Student: What is the target?

Tutor: It is a DUF4760 domain-containing protein from Cytophagales, possibly just one domain of it. The site is a largely hydrophobic surface of helices, bordered by loops with polar and charged residues.

Student: The target's sequence is: MDWIQNILPTLLVVSTGLLTWFLKDKSEKLKLQREKLIEEKRLNYEKILEPIIRVFSGAKNKSEMAKAVKQIQSHEYRKSAFQLMLFGSDGVVNAYNNFFQYLYNNESNLDPYKMLHALGNVVLEIRKDLGNNSTALKEYDMLRFMITDIDRVTN

The starting design, a 67-residue minibinder, is: DDDDEKFAGLPPTIRVAYILLRLLAIAPRAGYRAAMSDDEDAEEKLEEFTEKLIDRASDRVARVLGQ

A model of the two together, with the target as the first chain:
């Protein structure tokens, strides 16, 4: 009676099953970590955009302007901007910084169309990072829904 | 000074967007500069500057949309 020859196939099946379970468990844990990171990014990106959304939604309302300004000057918004630098994609970080640096440094030569293009790029890079990395949409496409005359050429 | 004349040929929605986005850039820049200032009155001066900035932006938007 050859116990070793009868046991060896069973040990191979059990070992394969344990390895398969371990790899599947590790894969599922990595998937859950990725999903949590994406959700945290989404929430951070929403906080970053919120003052801009508020000020456009309340353009005729001085109180809404004041709330948007208070929000973007706040410690909480500043923390969200630091979190963006730590956890945002390179594309989003570059777009955000380029937008604000353009506005900070071009007081006498600021072009409203270049300004809107830079804002659109922030939104476009967020779209790419949140699962649309192959999008064919462009920077102005991100803004057409609210800037009704964005394609109008002034002569 | 007065950008209204410079951009008078632009669509109203773009002129309003310009005013609003300038507001949202100048205000936090002033906040960062005040935080780095050794002036004891820096926060009070920031609040006064910010209030005037909001008033000016509100008046400019009203003029663009009222024209």
């Amino acid at each position: 009676m050859d116990w070793i020859q009868n046991i060896l196939p069973t040990l191979l099946v059990v070992s394969t099953g344990l390895l398969t379970w371990f790899l599947k468990d590790k894969s599922e844990k990595l998937k859950l970590q990725r999903e949590k990171l994406i959700e945290e990014k989404r929430l951070n990106y929403e906080k970053i955009l919120e003052p801009i959304i508020r000020v456009f939604s309340g353009a005729k309302n001085k109180s809404e302007m004041a709330k948007a300004v208070k929000q973007i000057q706040s410690h909480e918004y500043r923390k969200s901007a630091f979190q963006l630098m730590l956890f945002g994609s390179d594309g989003v970080v570059n777009a955000y910084n380029n937008f604000f640096q353009y506005l900070y440094n071009n007081e006498s030569n600021l072009d409203p169309y270049k300004m809107l293009h830079a804002l659109g790029n922030v939104v476009l890079e967020i779209r790419k990072d949140l699962g649309n990395n192959s999008t064919a949409l462009k920077e102005y496409d991100m803004l057409r829904f609210m800037i009704t005359d964005i394609d109008r050429v002034t002569n | 000074d007065d950008d209204d004349e410079k951009f008078a040929g632009l669509p109203p929605t773009i002129r309003v967007a310009y005013i609003l986005l300038r507001l949202l850039a100048i205000a936090p820049r002033a906040g960062y500069r005040a935080a780095m200032s050794d002036d004891e009155d820096a926060e009070e001066k920031l609040e006064e500057f910010t209030e005037k900035l909001i008033d000016r932006a509100s008046d400019r938007v009203a003029r663009v949309l009222g024209q």

How are its mutants judged?

Tutor: Each is compared with the reference, the best design so far. All structures and effects on binding are computed, not measured. Changes always fall in the binder, whose second helix lies across the site, flanked by its first and third.

Student: What does p.Thr13Lys + p.Arg22Trp do? Thr13 grazes target residues 147–149, and Arg22 hydrogen-bonds to target Glu107's backbone.

Tutor: Predicted binding is weaker. Lys13 bonds to target Thr148 and Asp149, but Trp22 only brushes Glu107. Losing arginine's bond and positive charge there may outweigh the gain.

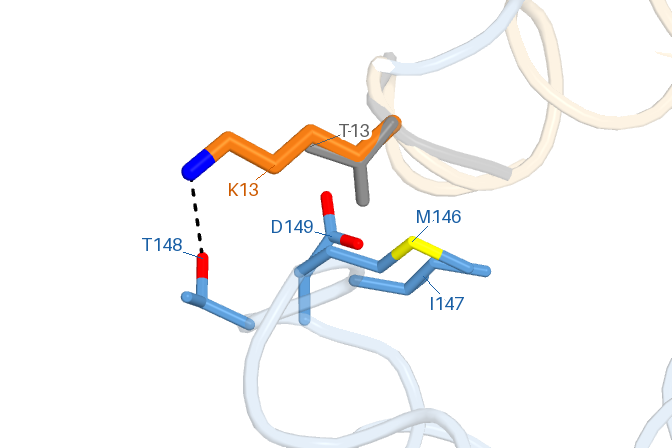
Close-up of p.Thr13Lys by target Ile147, Thr148 and Asp149, with the old side chain gray, the new orange and target residues blue. Throughout, dashed lines are the polar contacts of just the one model drawn; the text follows the consensus of the predictions, so the two can differ.

Student: And p.Pro11Tyr + p.Ala25Glu + p.Ser58Val? Pro11 meets target Asp149 and Arg152, Ala25 target Leu103 and Tyr104, and Ser58 target Lys62 and Met65.

Tutor: Predicted affinity is much lower. Tyr11 and Val58 keep their partners, while Glu25 loses Tyr104 and sits near target Glu107. Repulsion between these acids is a likely contributor.

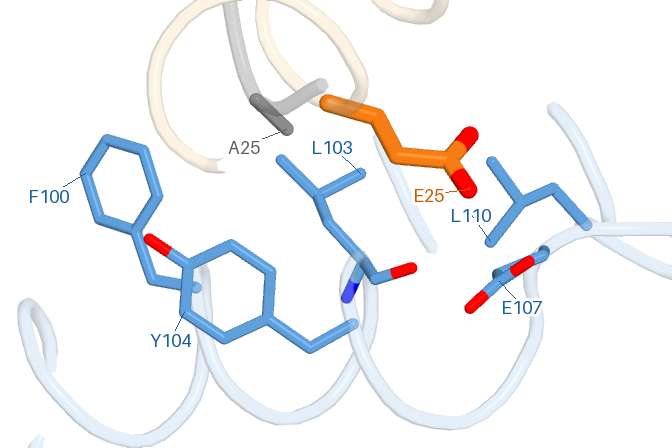
p.Ala25Glu beside target Leu103, Tyr104 and Glu107.

Student: What about p.Leu10Met + p.Leu46Ile + p.Ile54Leu? Leu10 rests on target Pro112 and Tyr113, Leu46 skims target Gln73, and Ile54 meets target Lys62, Ala66 and Val69.

Tutor: This mutant is inferior by the score. Leu54 trades Lys62 for target Met65, and the others keep their neighbors. These modest shifts offer no clear explanation.

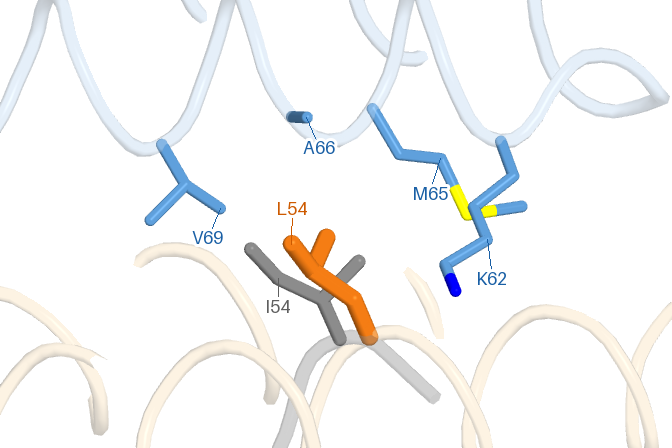
p.Ile54Leu with target Lys62, Met65, Ala66 and Val69.

Student: Take p.Ala27Gly + p.Tyr32Gln. Ala27 touches target Gln73 and bonds to it through the backbone; Tyr32 lies against target Arg78.

Tutor: It is expected to be a weaker binder. Both contacts fade, probably because less surface is buried. Glycine may also loosen the helix.

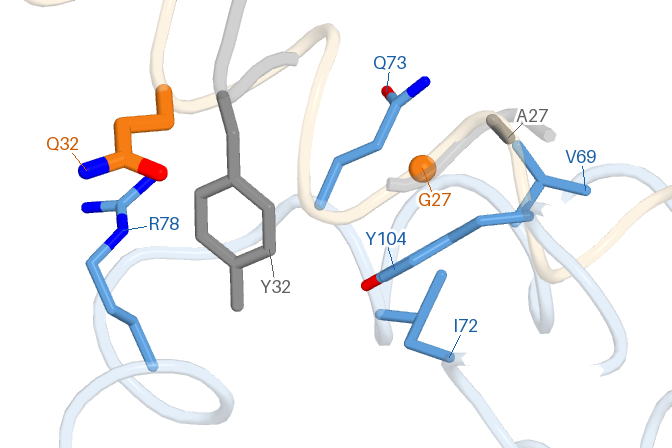
p.Ala27Gly + p.Tyr32Gln near target Gln73 and Arg78.

Student: How does p.Leu23Phe + p.Leu65Phe fare? Binder Leu23 contacts target Met65 and Val69, and binder Leu65 target Lys60.

Tutor: Predicted binding is far weaker. Phe65 stays against Lys60, but Phe23 has no lasting partner in this model. Its rigid ring may fit less readily than leucine.

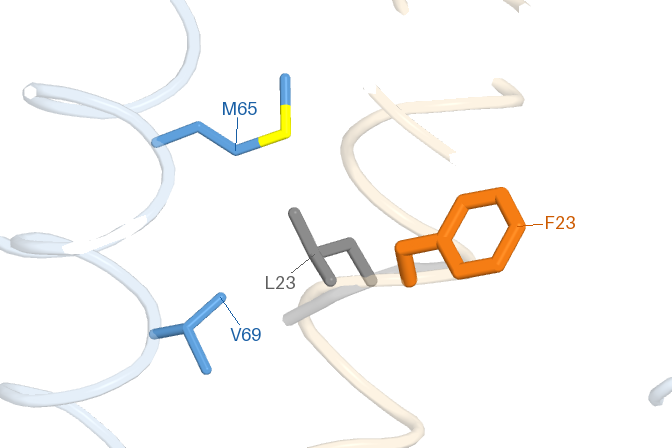
p.Leu23Phe with target Met65 and Val69.

Student: Consider p.Thr13His + p.Ile14His. Thr13 has only glancing contacts, while Ile14 nestles against target Tyr113 and Leu116.

Tutor: The mutant is far inferior by the score. His13 bonds to target Thr148 and His14 to target Asp149, but His14 leaves Tyr113. A polar ring probably suits that hydrophobic patch poorly.

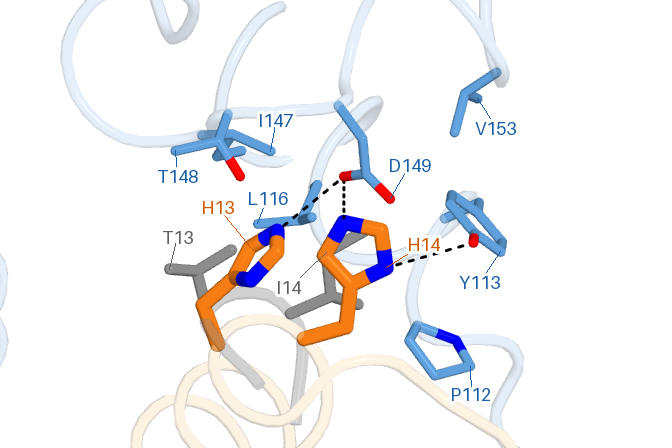
p.Thr13His + p.Ile14His among target Tyr113, Leu116, Thr148 and Asp149.

Student: What of p.Phe7Gln + p.Leu21Val + p.Arg29Tyr? Phe7 covers target Pro112, and Leu21 sits among target Phe56, Phe99, Met115 and Leu119. Arg29 touches and bonds to target Tyr104 and pairs with target Glu107.

Tutor: Predicted affinity is much lower. Gln7 and Tyr29 disengage, and the shorter Val21 meets target Leu103 but misses Leu119. Any of these losses could matter.

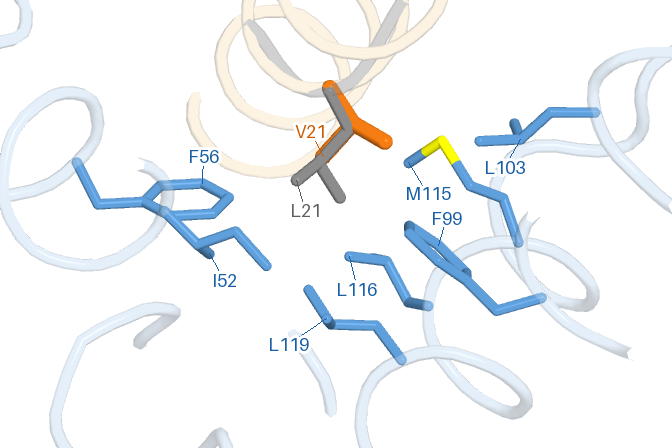
p.Leu21Val among target Phe56, Phe99, Leu103, Met115 and Leu119.

Student: And p.Thr13Ser + p.Leu65Glu? Thr13 brushes the loop around target Asp149, and binder Leu65 leans on target Lys60.

Tutor: Binding is predicted to be weaker. Ser13 touches target Ile147 and bonds to Asp149's backbone. Glu65 meets Lys60 without a salt bridge, so its charge may bring little return.

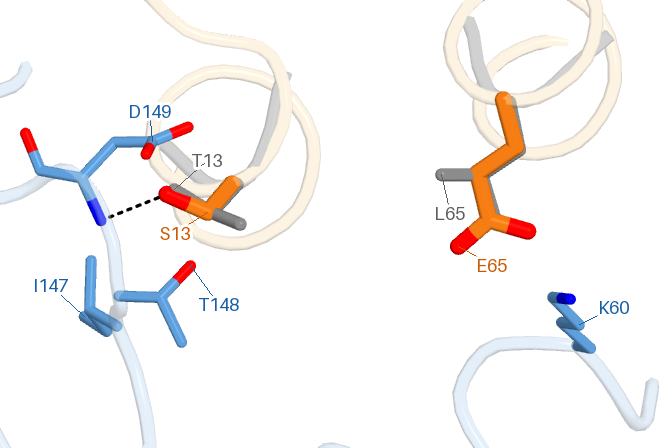
p.Thr13Ser + p.Leu65Glu with target Lys60, Ile147 and Asp149.

Student: What happens with p.Leu46His + p.Ile54Leu? Leu46 just reaches target Gln73; Ile54 spans target Lys62, Ala66 and Val69.

Tutor: A weaker binder is expected. His46 bonds to Gln73, but binder Ala27 loses its packing there, perhaps offsetting the gain. Leu54 touches target Met65 and Ala66.

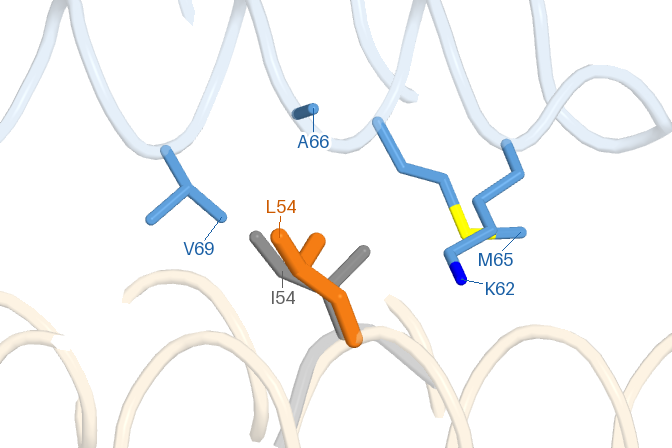
p.Ile54Leu beside target Lys62, Met65, Ala66 and Val69.

Student: How about p.Lys6Tyr + p.Val16Pro? Lys6 bonds to target Ser108's backbone, and Val16 grazes target Ala59.

Tutor: Predicted affinity is lower. Tyr6 settles on target Pro112, which binder Phe7 leaves, and Pro16 holds no contact. Proline lacks a backbone hydrogen-bond donor and may distort the helix.

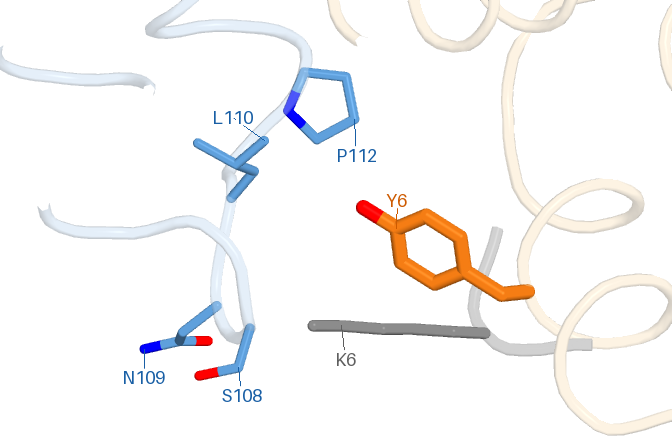
p.Lys6Tyr near target Ser108 and Pro112.

Student: Take p.Lys6Ile + p.Leu24Phe + p.Tyr32Phe. Lys6 bonds to target Ser108, Tyr32 meets target Arg78, and Leu24 sits among target Ile52, Val55, Ala68, Val69 and Ile72.

Tutor: By the score, it is inferior. Phe24 stays in its pocket, exchanging Val69 for target Pro51. Ile6 and Phe32 lose their partners, so the cost may lie at the edges.

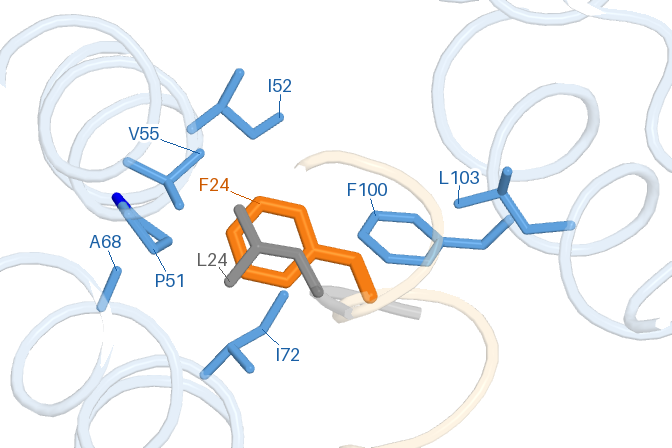
p.Leu24Phe among target Pro51, Ile52, Val55, Ala68 and Ile72.

Student: What does p.Lys6Pro + p.Leu21Phe + p.Arg22Phe do? Lys6 and Arg22 bond to the backbone of target Ser108 and Glu107, and Leu21 occupies the pocket by target Phe56.

Tutor: Predicted binding is much weaker. Both bonds vanish. Phe21 adds target Leu103 and Leu116, but binder Ile14 and Ala17 lose contacts, suggesting that the ring crowds its neighbors.

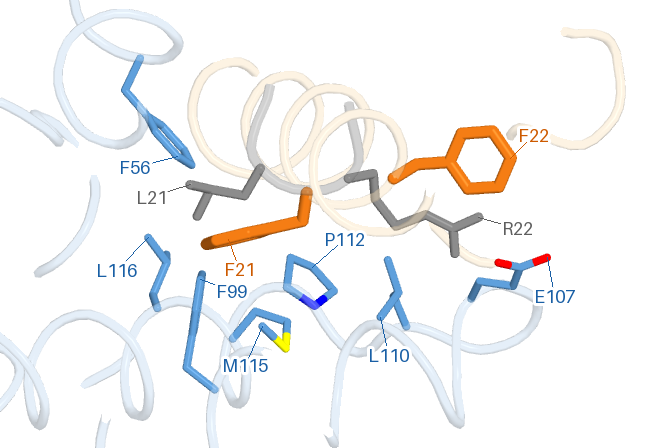
p.Leu21Phe + p.Arg22Phe with target Phe56, Phe99, Glu107 and Leu116.

Student: And p.Ala57Arg + p.Ser58Asn? Ala57 skims target Met65, while Ser58 touches both it and target Lys62.

Tutor: This is expected to be a far weaker binder. The new residues gain no partners, and binder Ile54 loses Lys62. Space may be tight, though the contacts hardly explain so large an effect.

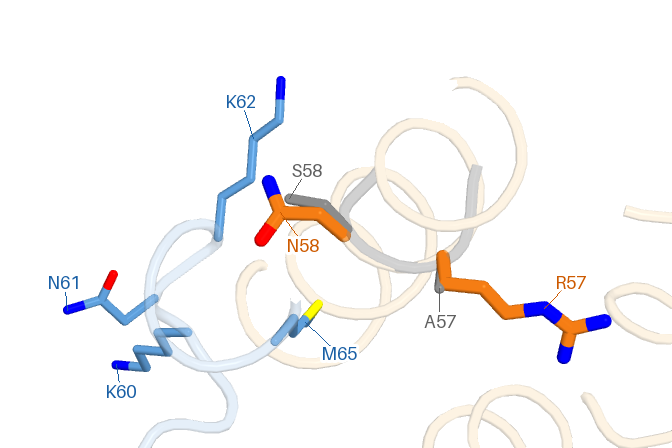
p.Ala57Arg + p.Ser58Asn near target Lys62 and Met65.

Student: Consider p.Leu23Phe + p.Ala27Gln + p.Thr50Asn. Leu23 meets target Met65 and Val69; Ala27 and Thr50 both bond to target Gln73.

Tutor: Predicted affinity is far lower. Yet Phe23 keeps its partners this time, and Gln27 and Asn50 both bond to Gln73 and touch Val69. Binder Leu20 and Leu21 lose contacts, so added bulk may disturb the fit.

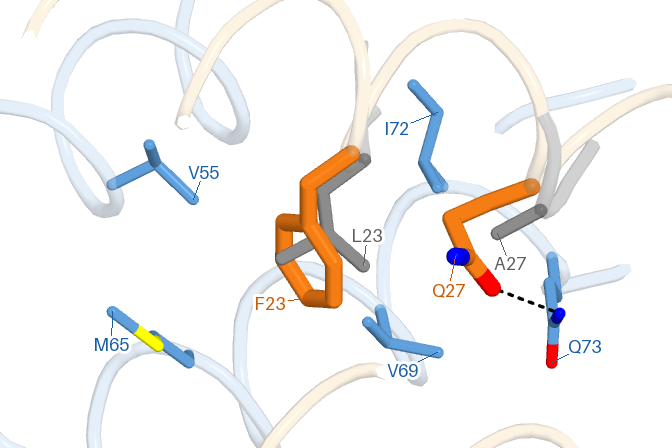
p.Leu23Phe + p.Ala27Gln with target Met65, Val69, Ile72 and Gln73.

Student: What about p.Tyr18Phe + p.Leu21Met + p.Thr50Asn? Tyr18 lies against target Leu110, Pro112 and Met115, Leu21 occupies the pocket by target Phe56, and Thr50 bonds to target Gln73.

Tutor: Predicted binding is stronger, and this mutant becomes the reference. Phe18 keeps its partners without a hydroxyl, Met21 adds target Leu116, and Asn50 keeps the bond while reaching target Val69. Flexible methionine may suit the pocket, but no change is tested alone.

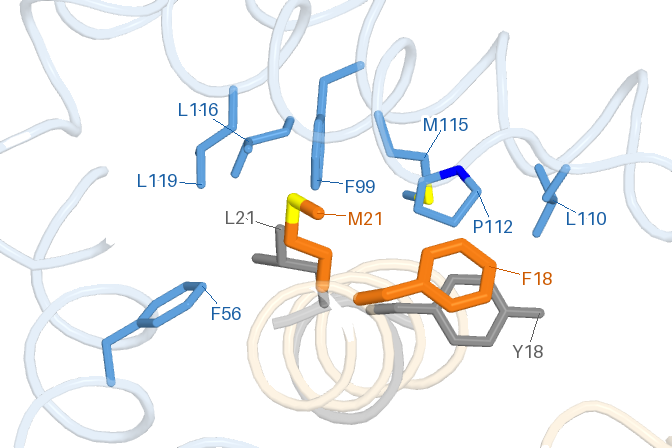
p.Tyr18Phe + p.Leu21Met among target Phe56, Pro112, Met115 and Leu116.

Student: How does p.Ile14Leu + p.Ile26Val + p.Arg29Glu fare? Ile14 touches target Tyr113 and Leu116, Ile26 target Leu103, and Arg29 target Tyr104 and Glu107.

Tutor: It is far inferior by the score. Leu14 keeps its partners, Val26 loses Leu103, and Glu29 puts a negative charge near Glu107. Turning a salt bridge into repulsion is a plausible cause.

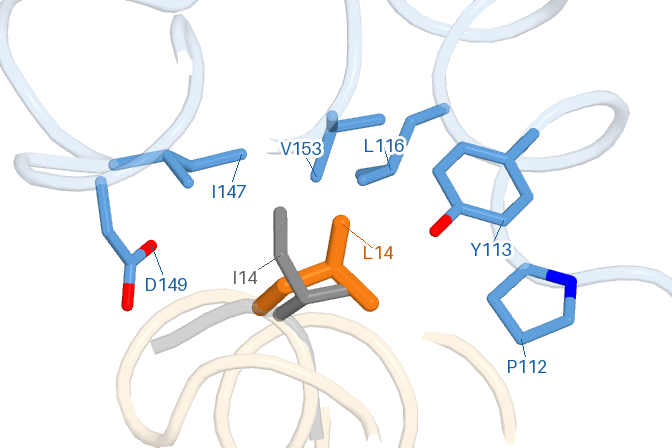
p.Ile14Leu beside target Tyr113 and Leu116.

Student: And p.Lys6Glu + p.Phe7Gln + p.Ala27Met? Lys6 now only brushes target Ser108 and Asn109, Phe7 covers target Pro112, and Ala27 meets target Val69 and Gln73.

Tutor: Predicted affinity is lower. Met27 keeps alanine's partners, while Glu6 and Gln7 drift free. Losing the ring against Pro112 may contribute.

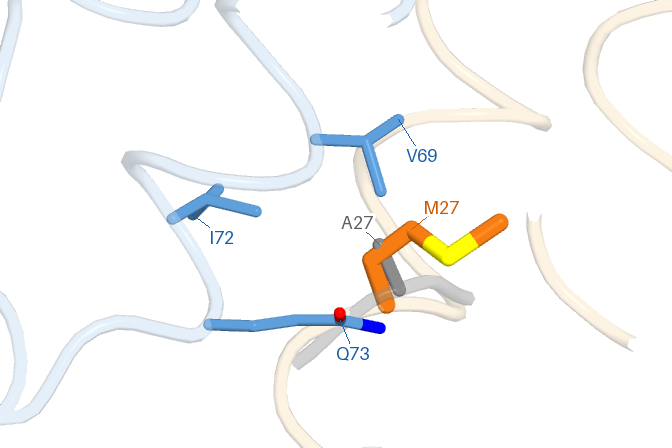
p.Ala27Met with target Val69, Ile72 and Gln73.

Student: Take p.Leu10Tyr + p.Pro28Gln. Leu10 rests on target Pro112 and Tyr113, and Pro28 on target Ile72 and Phe100.

Tutor: This is expected to be a stronger binder, and it becomes the reference. Both residues keep their packing and add hydrogen bonds, Tyr10 to target Asp111 and Gln28 to target Tyr96 and Tyr104. That combination probably helps, as might removing a helical proline.

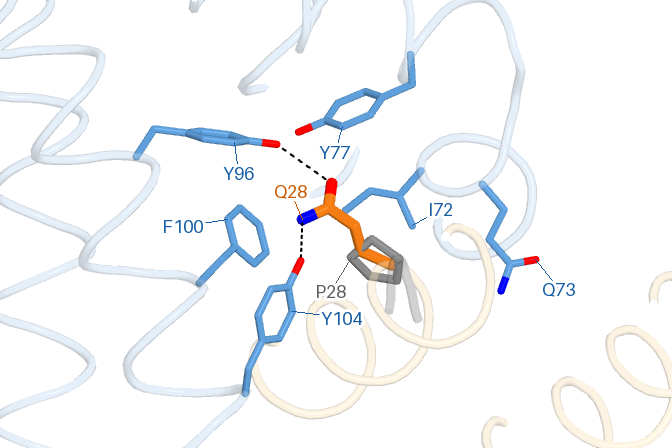
p.Pro28Gln among target Ile72, Tyr96, Phe100 and Tyr104.

Student: What of p.Thr13Ile + p.Ile54Leu? Thr13 now touches target Ile147 and makes a backbone bond to target Asp149; Ile54 meets target Lys62, Met65, Ala66 and Val69.

Tutor: Predicted binding is about the same, so the reference stays. Ile13 keeps Ile147 without the bond, and Leu54 keeps Met65 and Ala66. Binder Ile14 gains Ile147, perhaps compensating for the losses.

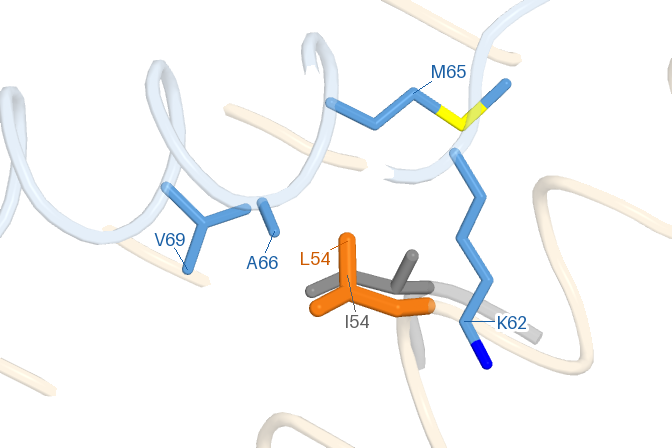
p.Ile54Leu near target Lys62, Met65, Ala66 and Val69.

Student: Which design is best overall?

Tutor: The one carrying p.Leu10Tyr + p.Tyr18Phe + p.Leu21Met + p.Pro28Gln + p.Thr50Asn. Its predicted binding is far stronger than the starting design's, and its modelled interface is confident. Its sequence is: DDDDEKFAGYPPTIRVAFILMRLLAIAQRAGYRAAMSDDEDAEEKLEEFNEKLIDRASDRVARVLGQ

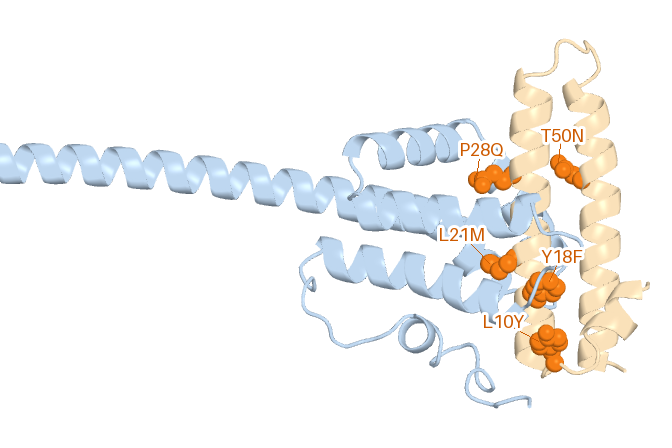
The final complex, target pale blue and binder pale orange, with side chains that differ from the start as orange spheres.

Student: So what does this target want from a binder?

Tutor: The predictions favor a hydrophobic face on the second helix, formed by binder Ile14, Phe18, Leu20, Met21, Leu23 and Leu24. Position 21 seems to suit a long, flexible side chain among target Phe56, Phe99 and Met115. Binder Phe7 covers target Pro112, and aliphatic Ile54 braces the third helix near target Met65.

Around that core, they favor residues that both pack and hydrogen-bond: binder Tyr10 toward target Asp111, Gln28 toward target Tyr96 and Tyr104, and Asn50 toward target Gln73. They also favor keeping binder Arg22 and Arg29 near target Glu107, Tyr32 against target Arg78, and small residues at binder positions 25, 27, 57 and 58.

Since every mutant combines changes, the warnings are inferences. The predictions argue against acids near target Glu107, rings at binder positions 14, 21 and 23, proline at 16, and new hydrogen bonds gained at the expense of existing packing.